# Fitting a helical minibinder to a Microcystis DUF3368 protein

This site on a DUF3368 domain-containing protein from Microcystis poses a mixed chemical problem. A binder has to cover leucines, isoleucines and aromatic rings while accommodating the charged side chains and backbone groups beside them.

Target sequence: MIVVSDTSPINYLLLINQIDLLPRLFQQIIVPDVVRDEMVDPSAPLVLQQWIANPPPWFTVQTVSVVDETLDALDPGEQAAISLAQTLPADLLIIDERLGHHDSPSSDAHFWHPGFHGVA

Starting 71-residue minibinder: MEEKIKQIEALLNKLENSSSKEARETARETREIFPEVMPAFKEHPDLSEHQKDTILGTILARLRYIEKQIN

The predicted pose of the binder on its target:
């Protein structure tokens, strides 16, 4: 099972000290390089910066070589995560609704199937 | 908030009664995880309802994935 995540679900799980939920549910998590860069940024929450400094073996970073330009309105992290999920393809995409409003279709943790494109 | 909890509980009941071994194992693992999450929410009153919903949605996404596989 191939699962892609953006920054926010990881951040929230770290805040409640429940990050081990991810390997227990999904076995491994992949994030794009853009998302990793958000985690190492000095403005990121300290718990996130400290965690990414020694990533667990179930956490993988991959470079996004093809970015879906139709997603230009999304946060760079979400754009990269969706593009990576399309490229692999991923079985699931876990993203945060904070960036698109509370009721945005891209705002819930979603399952992702090949060919799904969350434009609306 | 309470709707995702209800959906998780309903899916757990469905999956643990499935003829699929993978579905039953997934439900078993999730039943060990889920009771850890709710107390963690109470210990962190600074979490928004949105953040809680995203965490619950993460659990729900796993359960919906296996439900689709067993159809």
């Amino acid at each position: 099972m191939i699962v892609v995540s953006d920054t926010s679900p990881i951040n929230y799980l770290l805040l409640i000290n429940q990050i081990d939920l991810l390997p227990r549910l999904f076995q491994q998590i992949i994030v794009p390089d853009v998302v990793r860069d958000e985690m190492v940024d000095p403005s990121a929450p300290l718990v996130l910066q400290q965690w990414i400094a020694n990533p667990p073996p179930w956490f993988t970073v991959q470079t996004v070589s093809v970015v879906d330009e139709t997603l230009d309105a999304l946060d760079p992290g979400e754009q990269a995560a969706i593009s990576l999920a399309q490229t692999l393809p991923a079985d699931l995409l876990i993203i945060d609704e904070r960036l698109g409003h509370h009721d945005s279709p891209s705002s819930d943790a979603h399952f992702w199937h090949p060919g799904f494109h969350g434009v609306a | 908030m309470e709707e995702k909890i209800k959906q998780i509980e309903a899916l757990l009941n469905k999956l643990e009664n499935s003829s699929s071994k993978e579905a039953r194992e997934t439900a078993r693992e999730t039943r060990e995880i889920f009771p850890e999450v709710m107390p963690a929410f109470k210990e962190h009153p600074d979490l928004s309802e949105h953040q809680k919903d995203t965490i619950l949605g993460t659990i729900l996404a796993r359960l919906r994935y296996i439900e689709k596989q067993i159809n």

The binder meets the target mainly through helices 2 and 3 and the loop between them. All structures and changes in binding described here are computed, with none measured.

## Trial 1: L47E and T58N

Binder loop residue L47 rests on target I16, and T58 in helix 3 lies against target F26 and I94. The double mutant scores far below the start. E47 moves to target Y12, while N58 keeps the same partners. Both mutations add polarity at hydrophobic contacts, so either could be responsible.

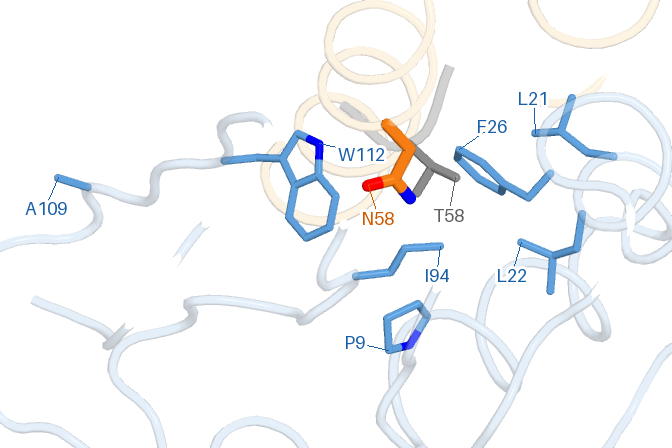
T58N, with the old side chain gray, the new one orange, and target residues including F26 and I94 blue. In every panel, a dashed line is a polar contact in that particular model; the discussion ignores those that don't recur across predictions.

## Trial 2: T58L and R62I

One turn beyond T58, binder R62 covers target M1, L25 and F26 and hydrogen-bonds to the L25 backbone. Making both positions aliphatic is predicted to be very harmful. No reliable binding geometry emerges, leaving no contacts to interpret.

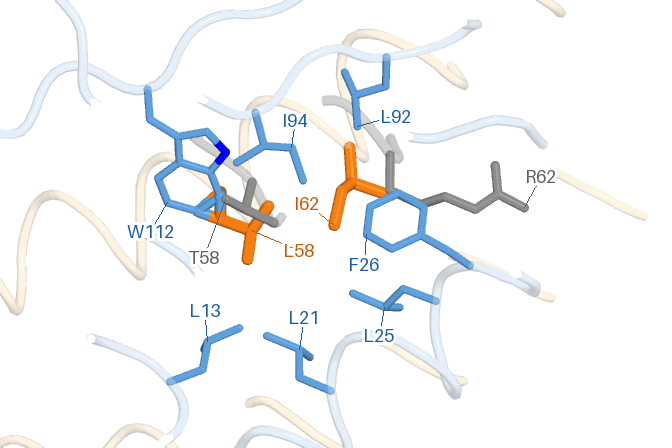
T58L and R62I near target L25, F26 and I94.

## Trial 3: Q51S and Y65F

In helix 3, Q51 touches target Y12, while Y65 contacts target M1, D91 and L92 and hydrogen-bonds to D91. The pair is predicted to be harmless but brings no gain and is dropped. Both replacements keep their neighbors, suggesting that the lost hydroxyl bond is dispensable.

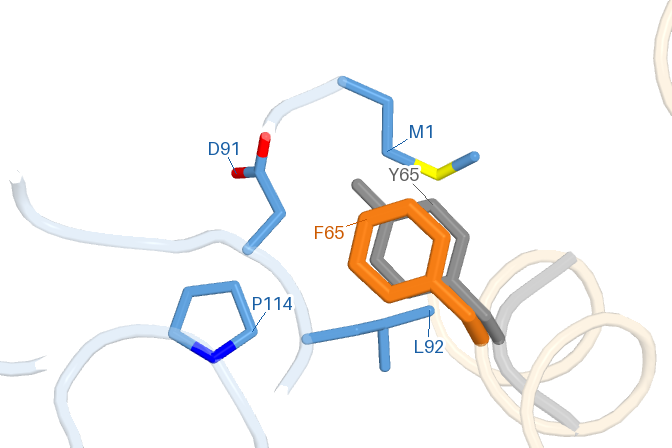
Y65F beside target M1, D91 and L92.

## Trial 4: T54L

T54 in helix 3 sits against target P9 and Y12 and hydrogen-bonds to D96. Leucine scores level with the start, which remains the running best. It touches all three residues, perhaps trading the hydrogen bond for extra packing.

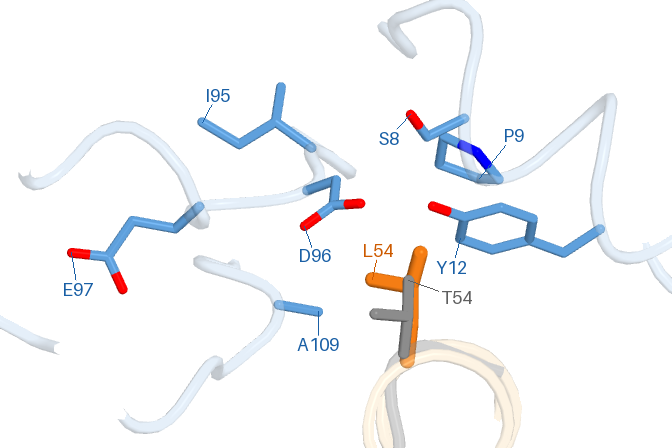
T54L among target P9, Y12 and D96.

## Trial 5: I33E

I33 in helix 2 nestles against target L21, R24 and L25. The mutant is expected to be a weaker binder. E33 forms a salt bridge with target R24, but binder E29 loses its own, and the contact with target L25 goes. The exchange probably sacrifices hydrophobic packing for little electrostatic gain.

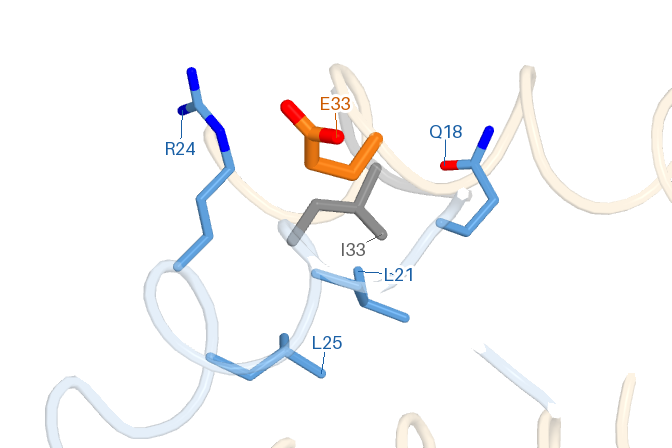
I33E with target L21, R24 and L25.

## Trial 6: R62M

Binder R62, which combines packing with a bond to the target backbone, now changes alone. Methionine is computed to be unfavorable. It still lies on target L25 and F26 but loses M1 and the hydrogen bond, so a nonpolar chain seems insufficient here.

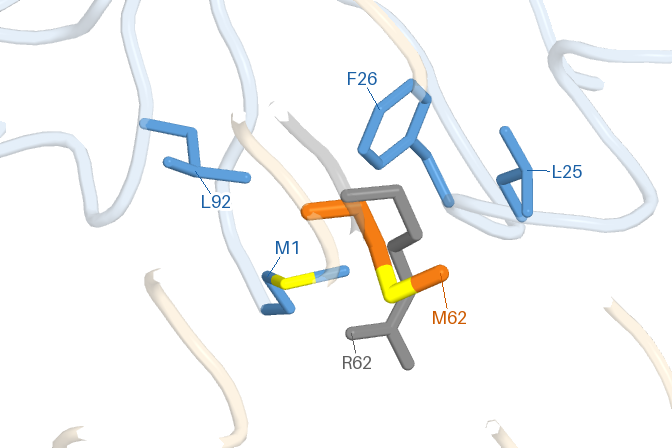
R62M near target M1, L25 and F26.

## Trial 7: D53N

D53 in helix 3 lies close to another carboxylate, target D108. The amide version is predicted to bind better and becomes the running best. The binder shifts: N53 touches target E97, K4 in helix 1 forms a salt bridge with it, and binder H50 and T54 hydrogen-bond to its backbone. Binder E29 releases target R24. Relief of charge repulsion plausibly allows this rearrangement.

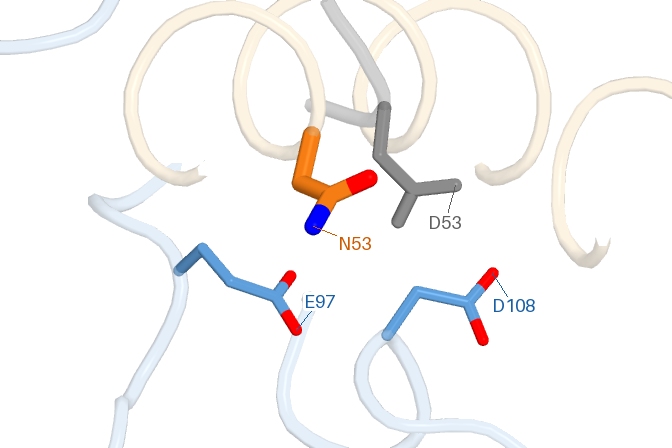
D53N with target E97 and D108.

## Trial 8: I33V and H44F

Binder I33 spans target L21, R24 and L25, and loop residue H44 touches target I16 and bonds to the L15 backbone. The pair scores about even with the running best and is not kept. In a shifted pose, V33 loses target L25, F44 lies against target L15 and I16, and binder E32 pairs with target R24. Gains and losses may cancel.

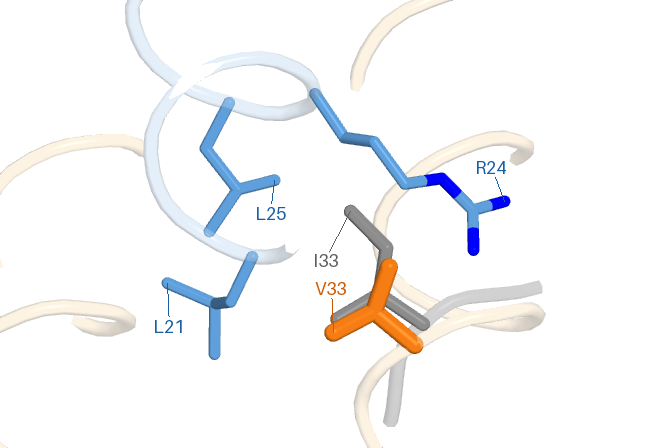
I33V beside target L21, R24 and L25.

## Trial 9: E2M and H50N

E2 in helix 1 has no stable target contact. H50 in helix 3 touches target Y12, D96 and E97, bonding to D96 and the E97 backbone. Together the mutations are predicted to be helpful, and both carry forward.

N50 keeps the bond to target D96 and reaches the R98 backbone, although binder H44 and T54 lose their bonds to target L15 and D96, respectively. The compact amide may suit this polar stretch. Binder M2 makes no lasting contact, but its contribution cannot be separated.

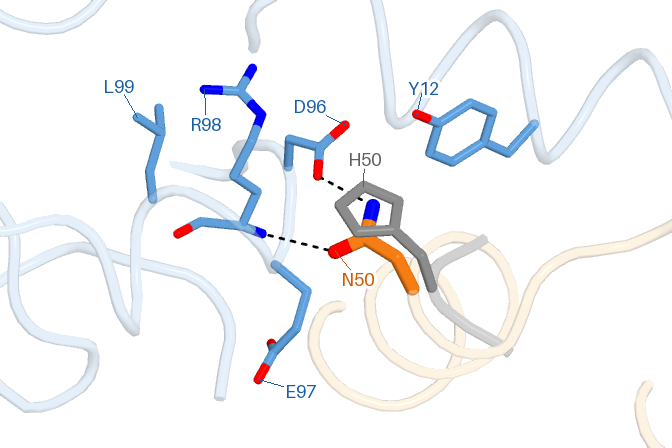
H50N alongside target D96, E97 and R98.

## Trial 10: R62K and I70V

Binder R62 bonds to the target L25 backbone, whereas I70, late in helix 3, has no consistent target partner. Predicted binding is essentially unchanged, and the pair is set aside. K62 retains the bond and touches target M1 and F26, so lysine appears able to do arginine's job.

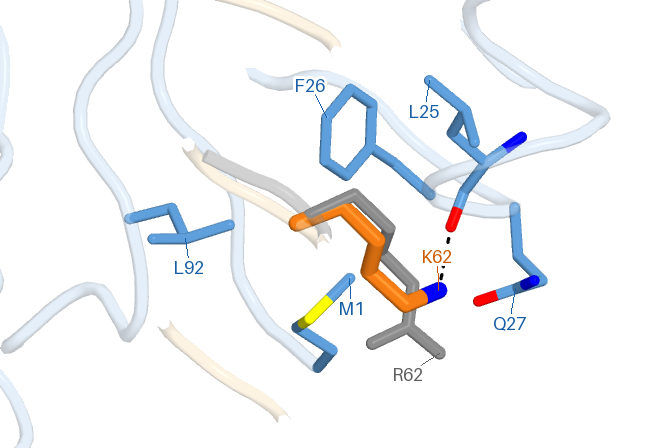
R62K with target M1, L25 and F26.

## Trial 11: Q51Y and R64M

Binder Q51 rests on target Y12, and R64, also in helix 3, bonds to the target A120 backbone. This variant is predicted to bind much worse. Y51 still touches target Y12, but M64 disengages, and binder N50 and T54 lose their bonds to the target backbone. Either the bulky ring or the missing arginine could unsettle the helix.

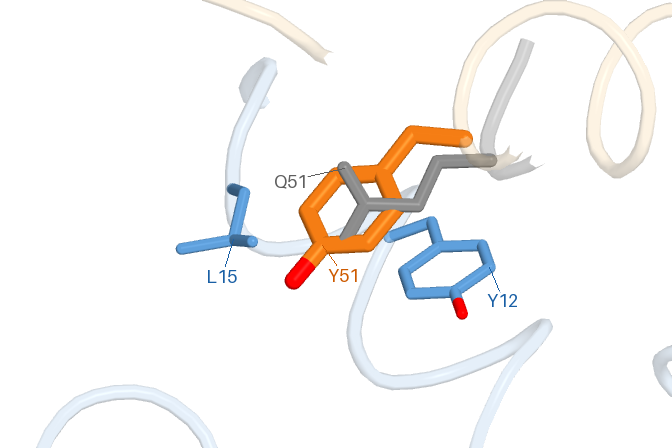
Q51Y near target Y12 and L15.

## Trial 12: A40E and R62S

A40 in helix 2 touches target I16, and R62 reaches across target M1, L25 and F26. The combination scores below the running best. S62 loses target M1 and the backbone bond, while E40 stays on target I16 and binder F41 leaves it. Serine is probably too short, and a carboxylate against isoleucine may add a penalty.

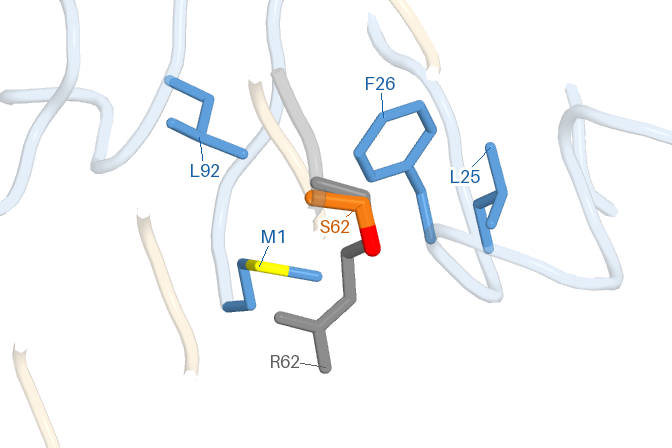
R62S beside target M1, L25 and F26.

## Trial 13: T54R

Binder T54 now contacts target P9 and Y12 and bonds to the E97 backbone. Arginine is computed to be strongly unfavorable. It gains a salt bridge to target D96 but gives up P9 and the backbone bond. Binder N50 also loses its hydrogen bonds, and K4 its salt bridge. Since leucine is tolerated in the starting design, the likely trouble is a long, charged chain disrupting the polar network.

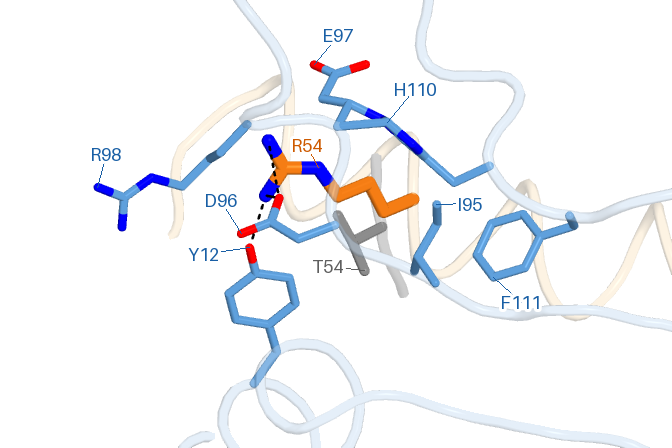
T54R among target Y12, D96, E97 and R98.

## Trial 14: I33H and H44F

Binder I33 covers target L21, R24 and L25, while H44 leans on target I16. The result is expected to be a much weaker binder. H33 hydrogen-bonds to target R24 but abandons both leucines. F44 makes the same contacts as in trial 8, which points suspicion at H33, although the backgrounds differ.

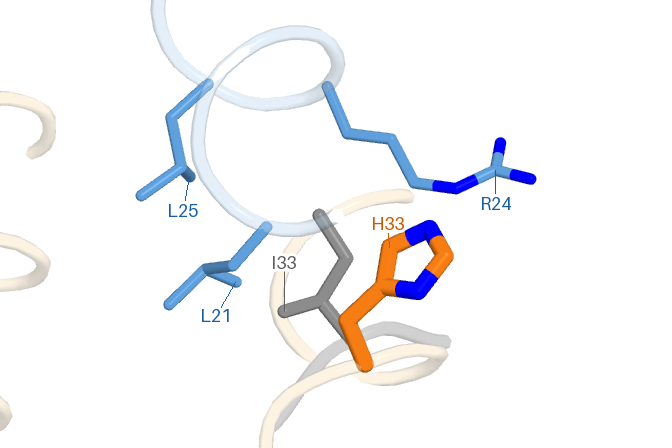
I33H with target L21, R24 and L25.

## Trial 15: L47I and G57Y

Binder L47 lies on target L15 and I16, and G57 in helix 3 only grazes target V119. These mutations are predicted to be harmful. Y57 reaches target E97, V119 and A120, but I47 keeps just a marginal contact with target I16. Poorer loop packing or crowding by tyrosine could outweigh the added contacts.

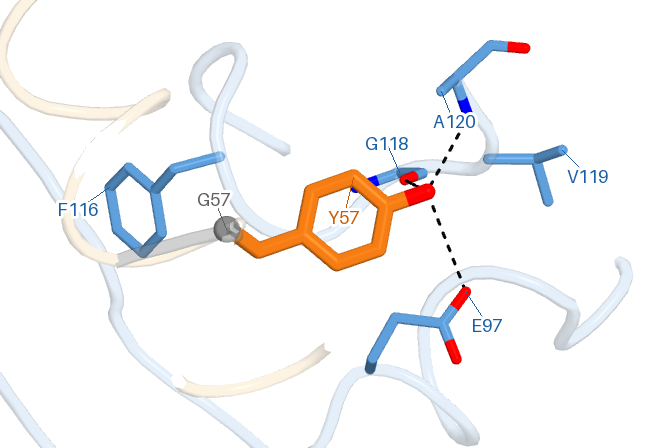
G57Y near target E97, V119 and A120.

## Trial 16: E32Q and I33Y

In helix 2, E32 brushes target R24, and I33 sits on target L21, R24 and L25. The mutant is predicted to bind worse. Q32 has no persistent partner, and Y33 keeps all of isoleucine's neighbors. The contacts do not explain the decline, though the ring may fit less well.

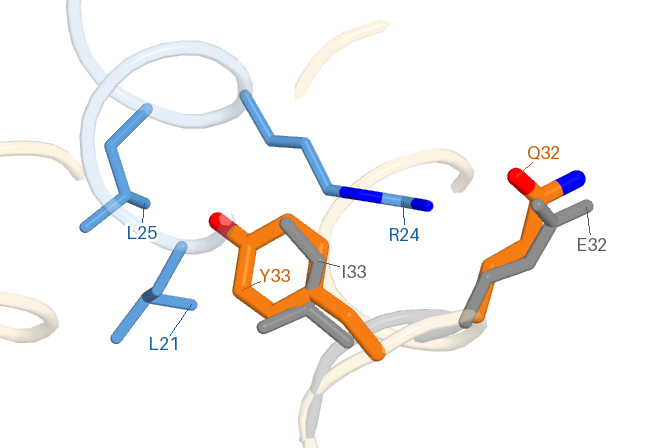
E32Q and I33Y beside target L21, R24 and L25.

## Trial 17: G57V

Binder G57, just within reach of target V119, now changes alone. Valine scores below the running best despite a new contact with target W112. Taken with the tyrosine variant, this suggests little room for a bulky side chain.

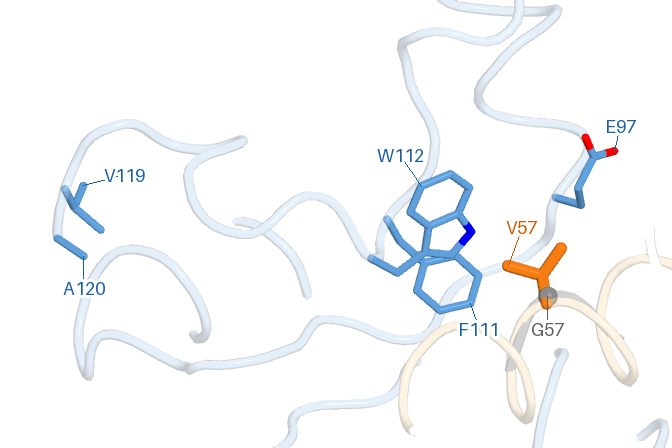
G57V with target W112 and V119.

## Trial 18: I33E and F41W

Binder I33 contacts the leucines around target R24, and F41, further along helix 2, touches target I16. The pair is computed to be highly unfavorable. E33 again bridges to target R24 and loses L25, while W41 finds no stable contact. Two hydrophobic losses probably compound each other.

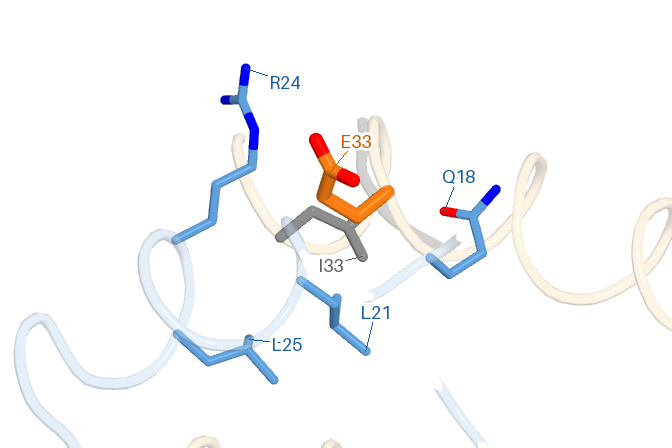
I33E near target Q18, L21, R24 and L25.

## Trial 19: M1P and R62K

The binder's own M1 makes no sustained target contact, while R62 lies on target M1, L25 and F26. This pair is predicted to bind better and is kept. Binder P1 also lacks a target partner, and K62 keeps target M1, F26 and the L25 backbone bond. These contacts match trial 10, so they do not explain the gain, and neither mutation can take sole credit.

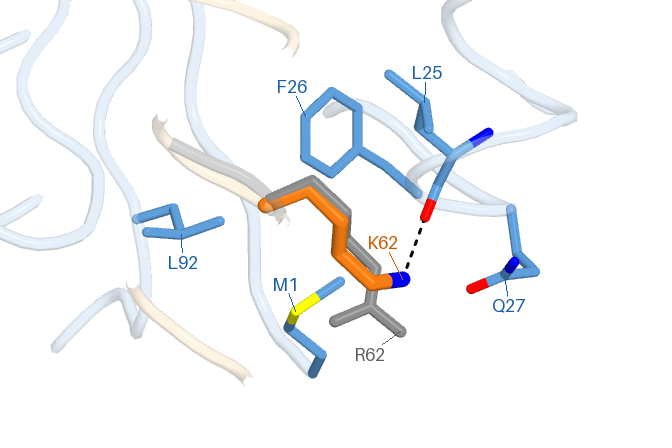
R62K alongside target M1, L25, F26 and Q27.

## The design with M1P, E2M, H50N, D53N and R62K

The overall best design scores far above the start, and its interface is predicted with confidence.

Its sequence: PMEKIKQIEALLNKLENSSSKEARETARETREIFPEVMPAFKEHPDLSENQKNTILGTILAKLRYIEKQIN

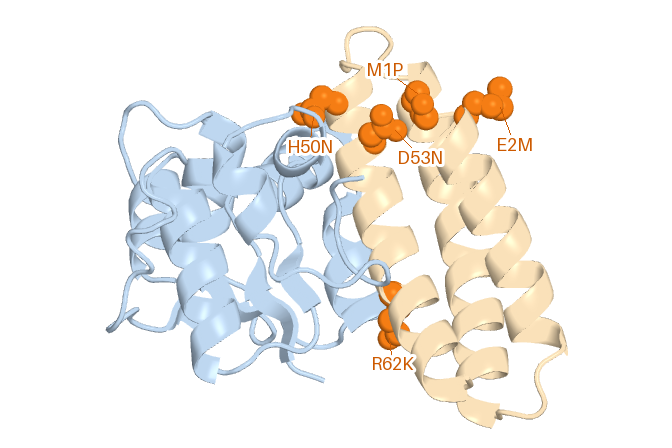
The final complex, with the target pale blue, the binder pale orange, and side chains that differ from the start as orange spheres.

## What this target wants from a binder

The predictions favor keeping the target's hydrophobic surface covered. Binder A40, F41, H44 and L47 surround target I16, binder I55 and I59 cover target L13 and L21, and binder T58 meets target F26 and I94, though none of these is tested alone. At binder position 33, a branched aliphatic chain suits target L21 and L25. At position 65, either tyrosine or phenylalanine appears adequate.

Along target D96 to R98, the favored arrangement is neutral and compact: binder N53, N50 and T54, with K4 supplying a salt bridge from helix 1. D53N is the only predicted gain isolated to one mutation. Binder position 62 does best with lysine or arginine, long enough to lie across target M1 and F26 and donate a hydrogen bond to the L25 backbone.

The predictions argue against an acid near target D108, bulk at binder position 57, and short or nonpolar chains at position 62. They also disfavor salt bridges gained at the expense of existing packing and hydrogen bonds, as with I33E and T54R.